The binder covers a patch of β-sheet and neighbouring loops on its target, a DUF4390 domain-containing protein. The strands present aromatic rings among charged side chains, and one loop adds two tryptophans and a proline. The binder is a helical minibinder of 69 residues. All structures here are predicted, and every verdict on binding is computed from those models rather than measured.

Target sequence: MFTIDGFATEIPIVDVKINNNDIHVRTSVKPDAKFIEDMNNGLSKELTFYIDLFRTWSIWPDEFVTGKKLIKILKSNPIKREYVAINIDGNMHIEKRFKNLESMLEWIMNITDIKITNIKELEPGDYFVRVTVDSRIRKLPPVIGYFLFFVPEKEFSVSKDSQKFEINKR

Starting binder sequence: MKKMPLKLAKGQVNYLVYRNGTNLEEVFELLEEFLKENDFGLSPEDQRELAEYALRAIEREREEEEAAQ

In silico complex, binder last:
Amino acid sequence: MFTIDGFATEIPIVDVKINNNDIHVRTSVKPDAKFIEDMNNGLSKELTFYIDLFRTWSIWPDEFVTGKKLIKILKSNPIKREYVAINIDGNMHIEKRFKNLESMLEWIMNITDIKITNIKELEPGDYFVRVTVDSRIRKLPPVIGYFLFFVPEKEFSVSKDSQKFEINKR
Amino acid sequence: MKKMPLKLAKGQVNYLVYRNGTNLEEVFELLEEFLKENDFGLSPEDQRELAEYALRAIEREREEEEAAQ
Repeated sequence: MFTIDGFATEIPIVDVKINNNDIHVRTSVKPDAKFIEDMNNGLSKELTFYIDLFRTWSIWPDEFVTGKKLIKILKSNPIKREYVAINIDGNMHIEKRFKNLESMLEWIMNITDIKITNIKELEPGDYFVRVTVDSRIRKLPPVIGYFLFFVPEKEFSVSKDSQKFEINKR
Repeated sequence: MKKMPLKLAKGQVNYLVYRNGTNLEEVFELLEEFLKENDFGLSPEDQRELAEYALRAIEREREEEEAAQ
């Protein structure tokens, strides 16, 4: 069994707050060492964030309610020290430029506040939020790993659930 | 809830279209897997209603994709 150096990409937090009857989510991604190495080598990355609201049931599977999809494009030119991040939320594009990789990752990898839905649209019940982050590794040769010969290049996909919370009828 | 399996299957249709897109064969294949995994035995009437729901969800998403281009 091969051991992959470094820790895998993870989602440290999925925090849910209800403000003015709107459900807001705070979340982030901690990229692994390979992601950082790829960016330092001038590779571009595209991440898709799914921020999905589910309803939980005692004897039934979880029910998808609604979700938000964010596309995050990260462009790196370490020779020229040019780093560009683009956050795409539907039709809204926000592009920012950075002098270094750390500053770009701090901005693009943290979602401080995103509105999912209003609780008036929801039935009373128990809910949670699942954040999923998908990435495709570009055409670089994969690092040596367990799946080298059976999965030539593996898309990483990580998820984390918030704590369950209750929506009550007024 | 008289029809919880149908309700949940419709929710799964929405999720599949949202995550996997609007390929009809793929959506129905994944939906069938969901029904089998959860041992959902839908009546013929409910199966028809679910299929109609899935077709409308796919059509609606395709229209939204075209409008965004």

At the start, the binder's helix 1 runs from the target loop carrying Trp57, Trp60 and Pro61, across target Phe64, to target Tyr50 and Asp52. Helix 2 and the loop after it also reach target Pro61. Each step makes substitutions in the parent, the best binder so far, and is compared with it.

## Step 1

What does p.Leu8Phe + p.Asn38Leu, in helices 1 and 2, do to the design?

Prediction: Predicted binding is much weaker. In the parent, binder Leu8 rests against target Trp60, Pro61 and Glu63, and binder Asn38 meets the same proline. The variant cannot be placed reliably on the target, so its contacts are unknown and neither substitution can be singled out.

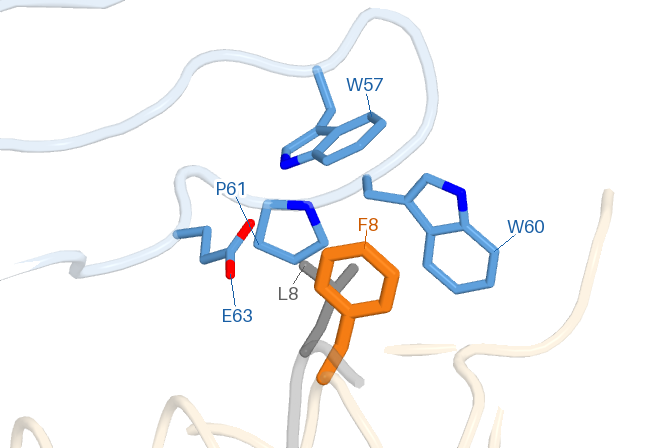
The p.Leu8Phe site, with the old side chain in gray, the new one in orange, and target Trp57, Trp60, Pro61 and Glu63 in blue. Each close-up shows one of several predicted models, with close polar atoms joined by dashes; the discussion ignores those that don't recur across predictions.

## Step 2

How does p.Tyr15Val + p.Arg19Gln fare in helix 1?

Prediction: It comes out far behind in the prediction. Binder Tyr15 normally lies against target Phe54 and Phe64, while binder Arg19 contacts target Tyr50 and forms a salt bridge with target Asp52. No dependable complex emerges for the variant. Removing an aromatic ring and a positive charge together may leave too little to match this surface.

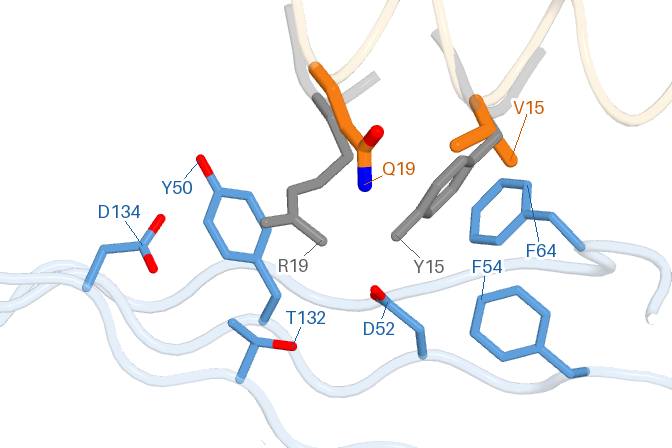
The p.Tyr15Val + p.Arg19Gln variant laid onto the parent's pose, near target Tyr50, Asp52, Phe54 and Phe64.

## Step 3

Does p.Glu52Val, in helix 3, make a difference?

Prediction: The predicted effect is negative. Neither side chain keeps a steady contact with the target, so the contacts do not explain the result. One possibility is that valine, a β-branched residue, supports the helix less well than glutamate.

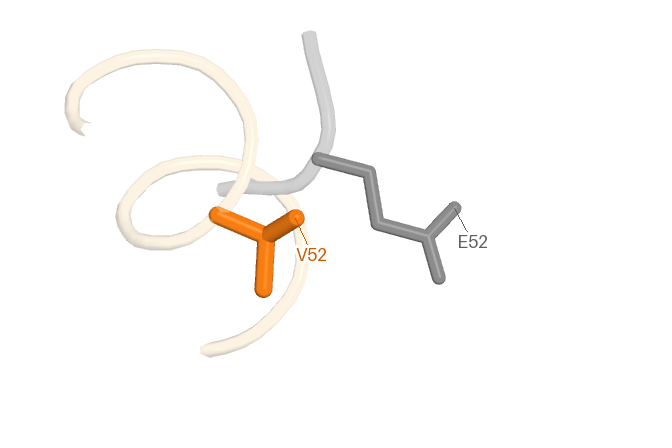
The p.Glu52Val site, with no target residue close enough to be drawn.

## Step 4

What follows from p.Gly11Asn + p.Arg19Asn in helix 1?

Prediction: The predicted effect is strongly negative. Binder Gly11 only grazes target Phe64, whereas Asn11 contacts target Glu63 and hydrogen-bonds to it. At binder position 19, the short asparagine loses the salt bridge to target Asp52 and hardly reaches target Tyr50. The cost could come from lost reach at 19, added bulk at 11, or both.

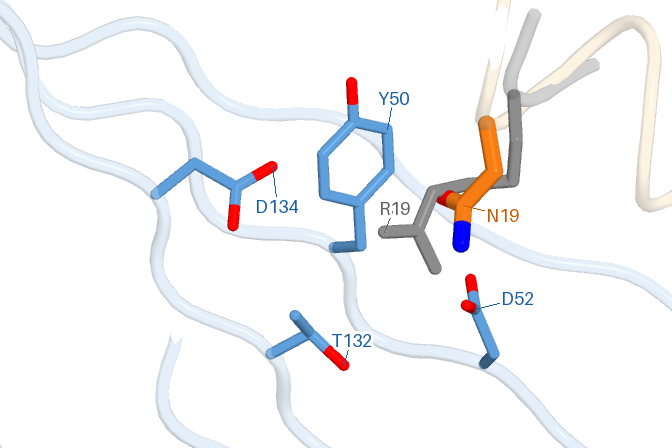
The p.Arg19Asn site with target Tyr50, Asp52, Thr132 and Asp134.

## Step 5

How does p.Tyr18Leu + p.Asn38Tyr compare with the parent?

Prediction: Predicted binding is weaker. Binder Tyr18, in helix 1, touches target Tyr50, Asp52, Phe64 and Gly67, and hydrogen-bonds to target Asp52 and the Lys68 backbone. Leucine keeps only the Phe64 and Gly67 contacts. Binder Tyr38 still meets target Pro61, binder Lys7 gains a salt bridge to target Glu123, and binder Arg19 reaches target Thr132. Losing the polar ring at 18 is a plausible cause, though it is not isolated here.

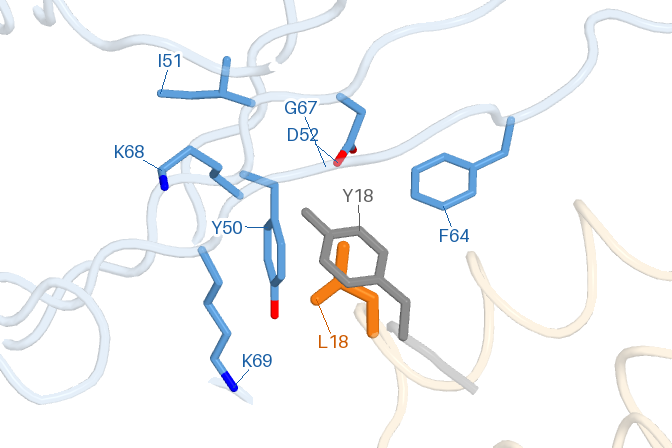
The p.Tyr18Leu site among target Tyr50, Asp52, Phe64, Gly67 and Lys68.

## Step 6

What is the effect of p.Asn14Ala in helix 1?

Prediction: The variant comes out behind in the prediction. Alanine touches target Phe64 as asparagine does, but binder Arg19 loses its salt bridge to target Asp52. The smaller side chain may let the helix settle differently, although the contacts give no firm explanation.

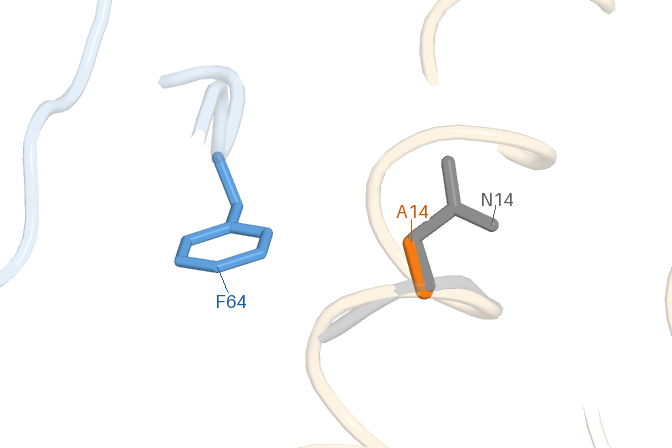
The p.Asn14Ala site beside target Phe64.

## Step 7

Where does p.Phe34Leu, in helix 2, leave the design?

Prediction: Predicted binding is far weaker. Binder Phe34 lies against target Pro61, and leucine does not hold that contact. Binder Leu8 and Asn38 also leave the proline. Binder Arg19 trades its salt bridge with target Asp52 for a backbone hydrogen bond to target Tyr50, and binder Tyr15 now touches and hydrogen-bonds to that aspartate. Aromatic rings stack well on proline, so Phe34 probably helps seat the whole binder.

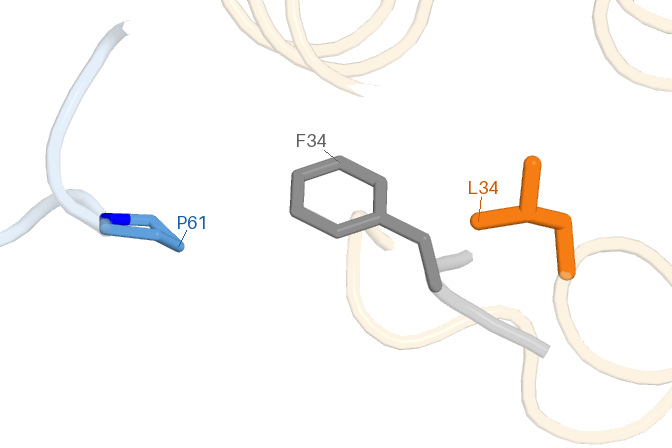
The p.Phe34Leu site beside target Pro61.

## Step 8

What happens with p.Phe34Asn + p.Asn38Ala, both in helix 2?

Prediction: The pair comes out far behind in the prediction. Binder Ala38 keeps the contact with target Pro61, but Asn34 does not, and binder Leu8 loses it too. Binder Phe40 leaves target Trp60, while target Asp52 exchanges its salt bridge with binder Arg19 for a hydrogen bond with binder Tyr15. The resemblance to step 7 points to the missing ring at 34.

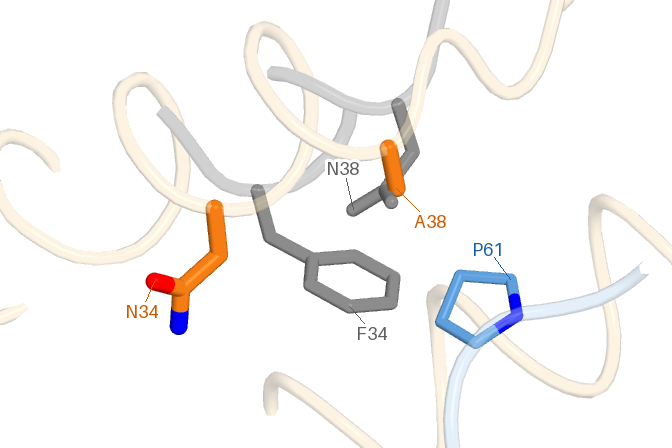
The p.Phe34Asn + p.Asn38Ala sites with target Pro61.

## Step 9

How does the design respond to p.Glu64Ala in helix 3?

Prediction: Predicted binding is essentially unchanged, and the parent stays. Neither glutamate nor alanine makes a lasting target contact here, and alanine suits a helix, so probably little is disturbed.

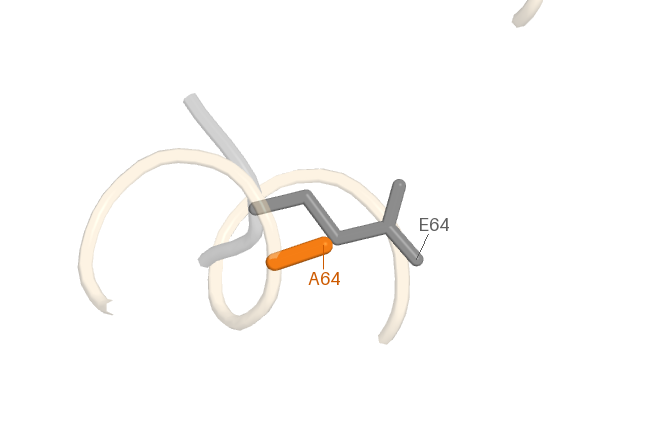
The p.Glu64Ala site, with no target residue near enough to show.

## Step 10

What comes of p.Leu8Phe + p.Tyr15Phe in helix 1?

Prediction: The predicted effect is negative and large. Binder Phe8 keeps leucine's contacts with target Trp60, Pro61 and Glu63 and adds Trp57. Binder Phe15 meets target Phe54 and Phe64 just as tyrosine does. These contacts do not account for the drop. Both variants carrying Phe8 fare badly, which casts suspicion on its bulk, but each has a second substitution.

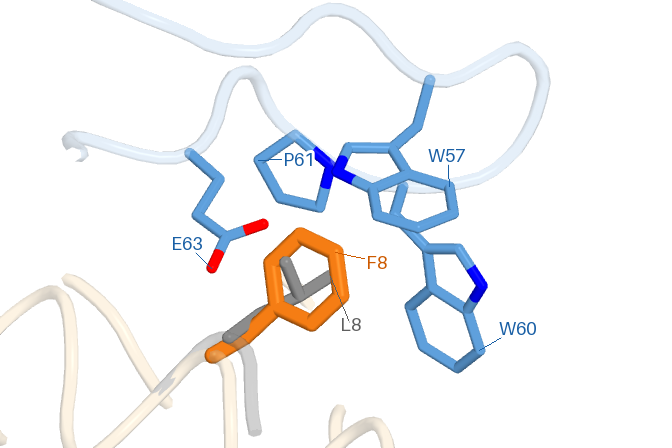
The p.Leu8Phe site among target Trp57, Trp60, Pro61 and Glu63.

## Step 11

How does p.Gly11Phe, in the middle of helix 1, turn out?

Prediction: Predicted binding is much weaker. Binder Gly11 just brushes target Phe64, and with phenylalanine there the binder finds no trustworthy placement. The helix probably passes too close to the sheet to admit a large ring.

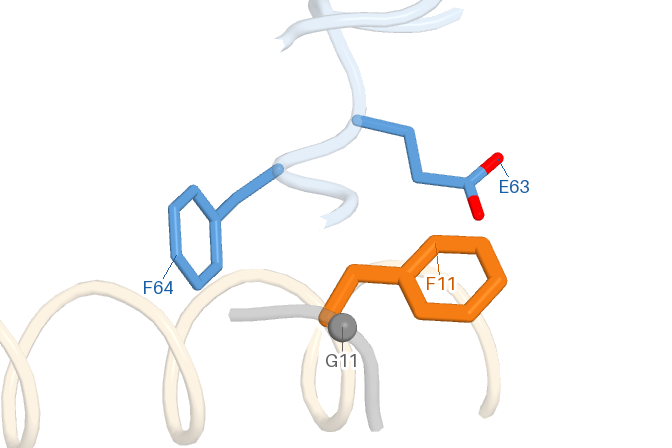
The p.Gly11Phe site with target Glu63 and Phe64.

## Step 12

What does p.Arg19Tyr + p.Asn38Asp bring about?

Prediction: This variant comes out far behind in the prediction. The parent uses Arg19 against target Tyr50 and Asp52, and Asn38 against target Pro61, but the variant's position is too uncertain to assign contacts. Losing a positive charge near an aspartate could be costly, as could placing a negative one against a nonpolar proline.

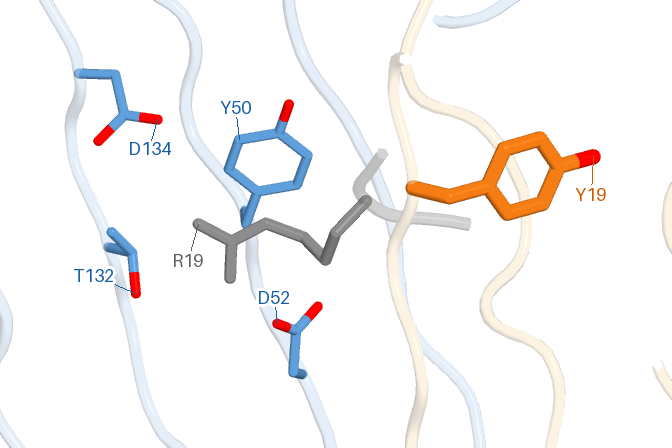
The p.Arg19Tyr site, with the variant laid onto the parent's pose, near target Tyr50, Asp52, Thr132 and Asp134.

## Step 13

How does p.Met4Asp + p.Phe34Gly, in helices 1 and 2, fare?

Prediction: The predicted effect is strongly negative. In the parent, binder Met4 nestles against target Trp57 and Trp60, and binder Phe34 against target Pro61. The variant yields no reliable bound arrangement. Both substitutions remove hydrophobic cover from the same target loop, and step 7 suggests that losing Phe34 could be enough by itself.

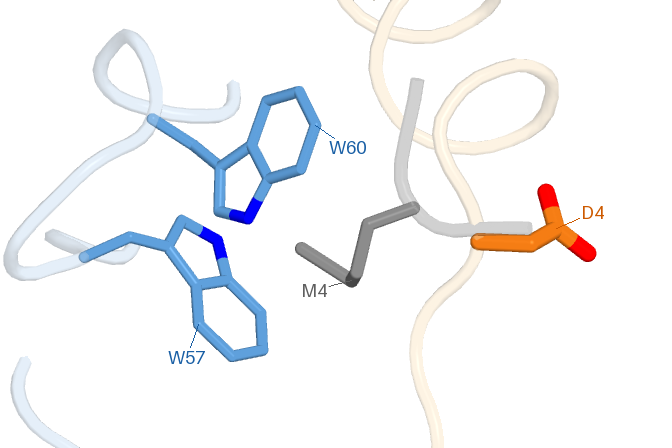
The p.Met4Asp site beside target Trp57 and Trp60.

## Step 14

What is the effect of p.Tyr18His in helix 1?

Prediction: Predicted binding is stronger, and this variant becomes the parent. Like tyrosine, binder His18 touches target Tyr50, Phe64 and Gly67 and hydrogen-bonds to target Asp52. It no longer presses against that aspartate, and it rests on target Lys68 instead of bonding to its backbone. Binder Arg19 gains contact with target Thr132 and loses its salt bridge to target Asp52, so that bridge appears dispensable. A smaller ring that still hydrogen-bonds may fit this site better.

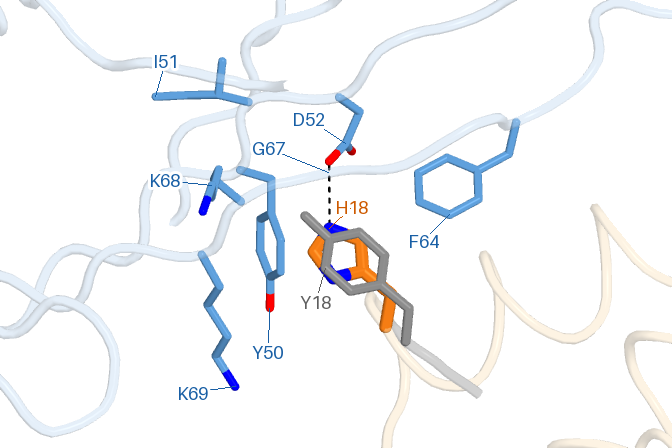
The p.Tyr18His site among target Tyr50, Asp52, Phe64, Gly67 and Lys68.

## Step 15

Does p.Asn38His, in helix 2, alter the picture?

Prediction: The predicted effect is about neutral, and the substitution is not carried forward. Histidine leans on target Pro61 as asparagine does, and its ring appears to add little.

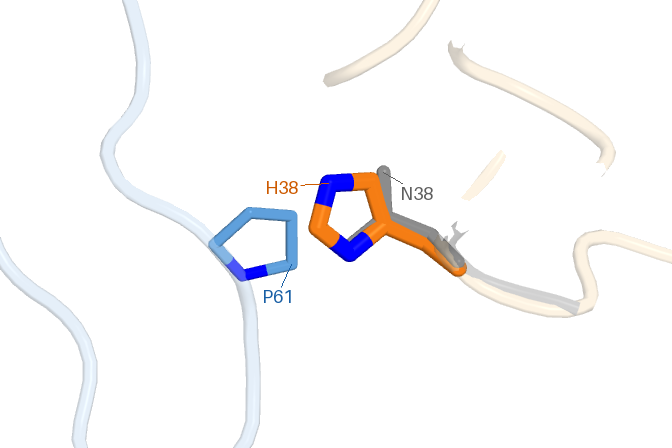
The p.Asn38His site beside target Pro61.

## Step 16

What happens with p.Lys3Glu + p.Gly11Ala in helix 1?

Prediction: The pair comes out ahead in the prediction, and both substitutions join His18 in the parent. Binder position 3 has no stable target contact before or after. Binder Ala11 lightly touches target Glu63 as well as Phe64, which glycine already skims. Alanine may steady the helix while fitting a narrow gap, and glutamate is often favorable near a helix's N-terminus, but their contributions cannot be separated.

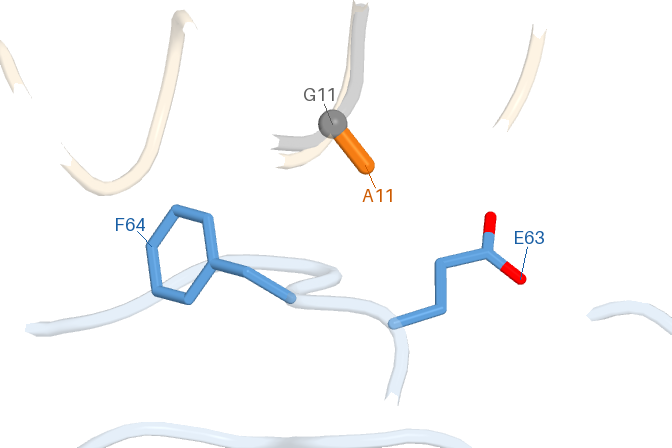
The p.Gly11Ala site with target Glu63 and Phe64.

## Step 17

How does p.His18Asn + p.Phe40Trp, in helix 1 and the loop after helix 2, compare with the parent?

Prediction: Predicted binding is far weaker. Binder Asn18 loses histidine's hydrogen bond to target Asp52 and only skims that residue and target Tyr50, Phe64 and Lys69. Binder Trp40 keeps the contacts with target Trp60 and Pro61, yet binder Leu8, Phe34 and Asn38 all lose the proline. Binder Arg19 regains its salt bridge to target Asp52. Asparagine may be too short, or tryptophan may crowd out its neighbours, or both.

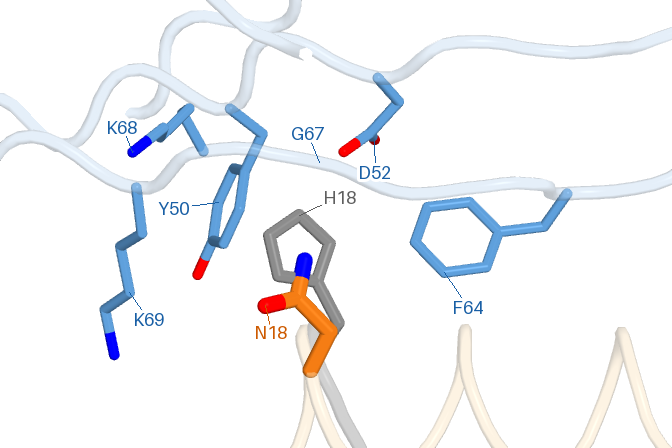
The p.His18Asn site among target Tyr50, Asp52, Phe64, Gly67, Lys68 and Lys69.

## The resulting design

The best design is that of step 16, which carries p.Lys3Glu + p.Gly11Ala + p.Tyr18His. Its predicted binding is much stronger than that of the starting binder, and its interface is modelled with confidence.

Final binder sequence: MKEMPLKLAKAQVNYLVHRNGTNLEEVFELLEEFLKENDFGLSPEDQRELAEYALRAIEREREEEEAAQ

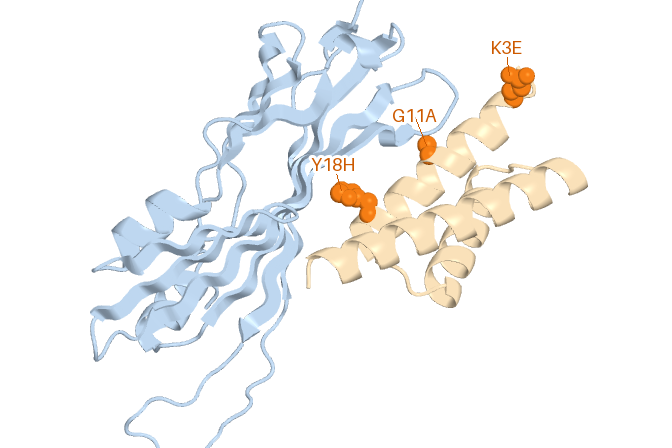
The whole final complex, with the target in pale blue, the binder in pale orange and the side chains of p.Lys3Glu + p.Gly11Ala + p.Tyr18His as orange spheres.

## What the target wants

At the target's Trp57, Trp60 and Pro61 loop, the predictions favor hydrophobic cover from binder Met4, Pro5, Leu8, Phe34 and Phe40. The evidence is clearest for the aromatic ring at 34, while nearby position 38 accepts asparagine or histidine.

Along the sheet, they favor a very small residue at binder position 11, Asn14 and Tyr15 against target Phe64, and a compact polar ring, histidine, at 18 to hydrogen-bond with target Asp52. In the best design, binder Arg19 lies against target Tyr50 and Thr132 and pairs with target Asp134, while binder Lys7 pairs with target Glu123. A long, positive side chain at 19 seems worth keeping, although arginine is only ever replaced alongside another substitution.

In the binder, the predictions argue against a large ring at 11, loss of the ring at 34, alanine at 14 and valine at 52. With less certainty, because the substitutions come in pairs, they also disfavor larger residues at 8 and 40, a negative charge at 4 or 38, and side chains without a ring at 18.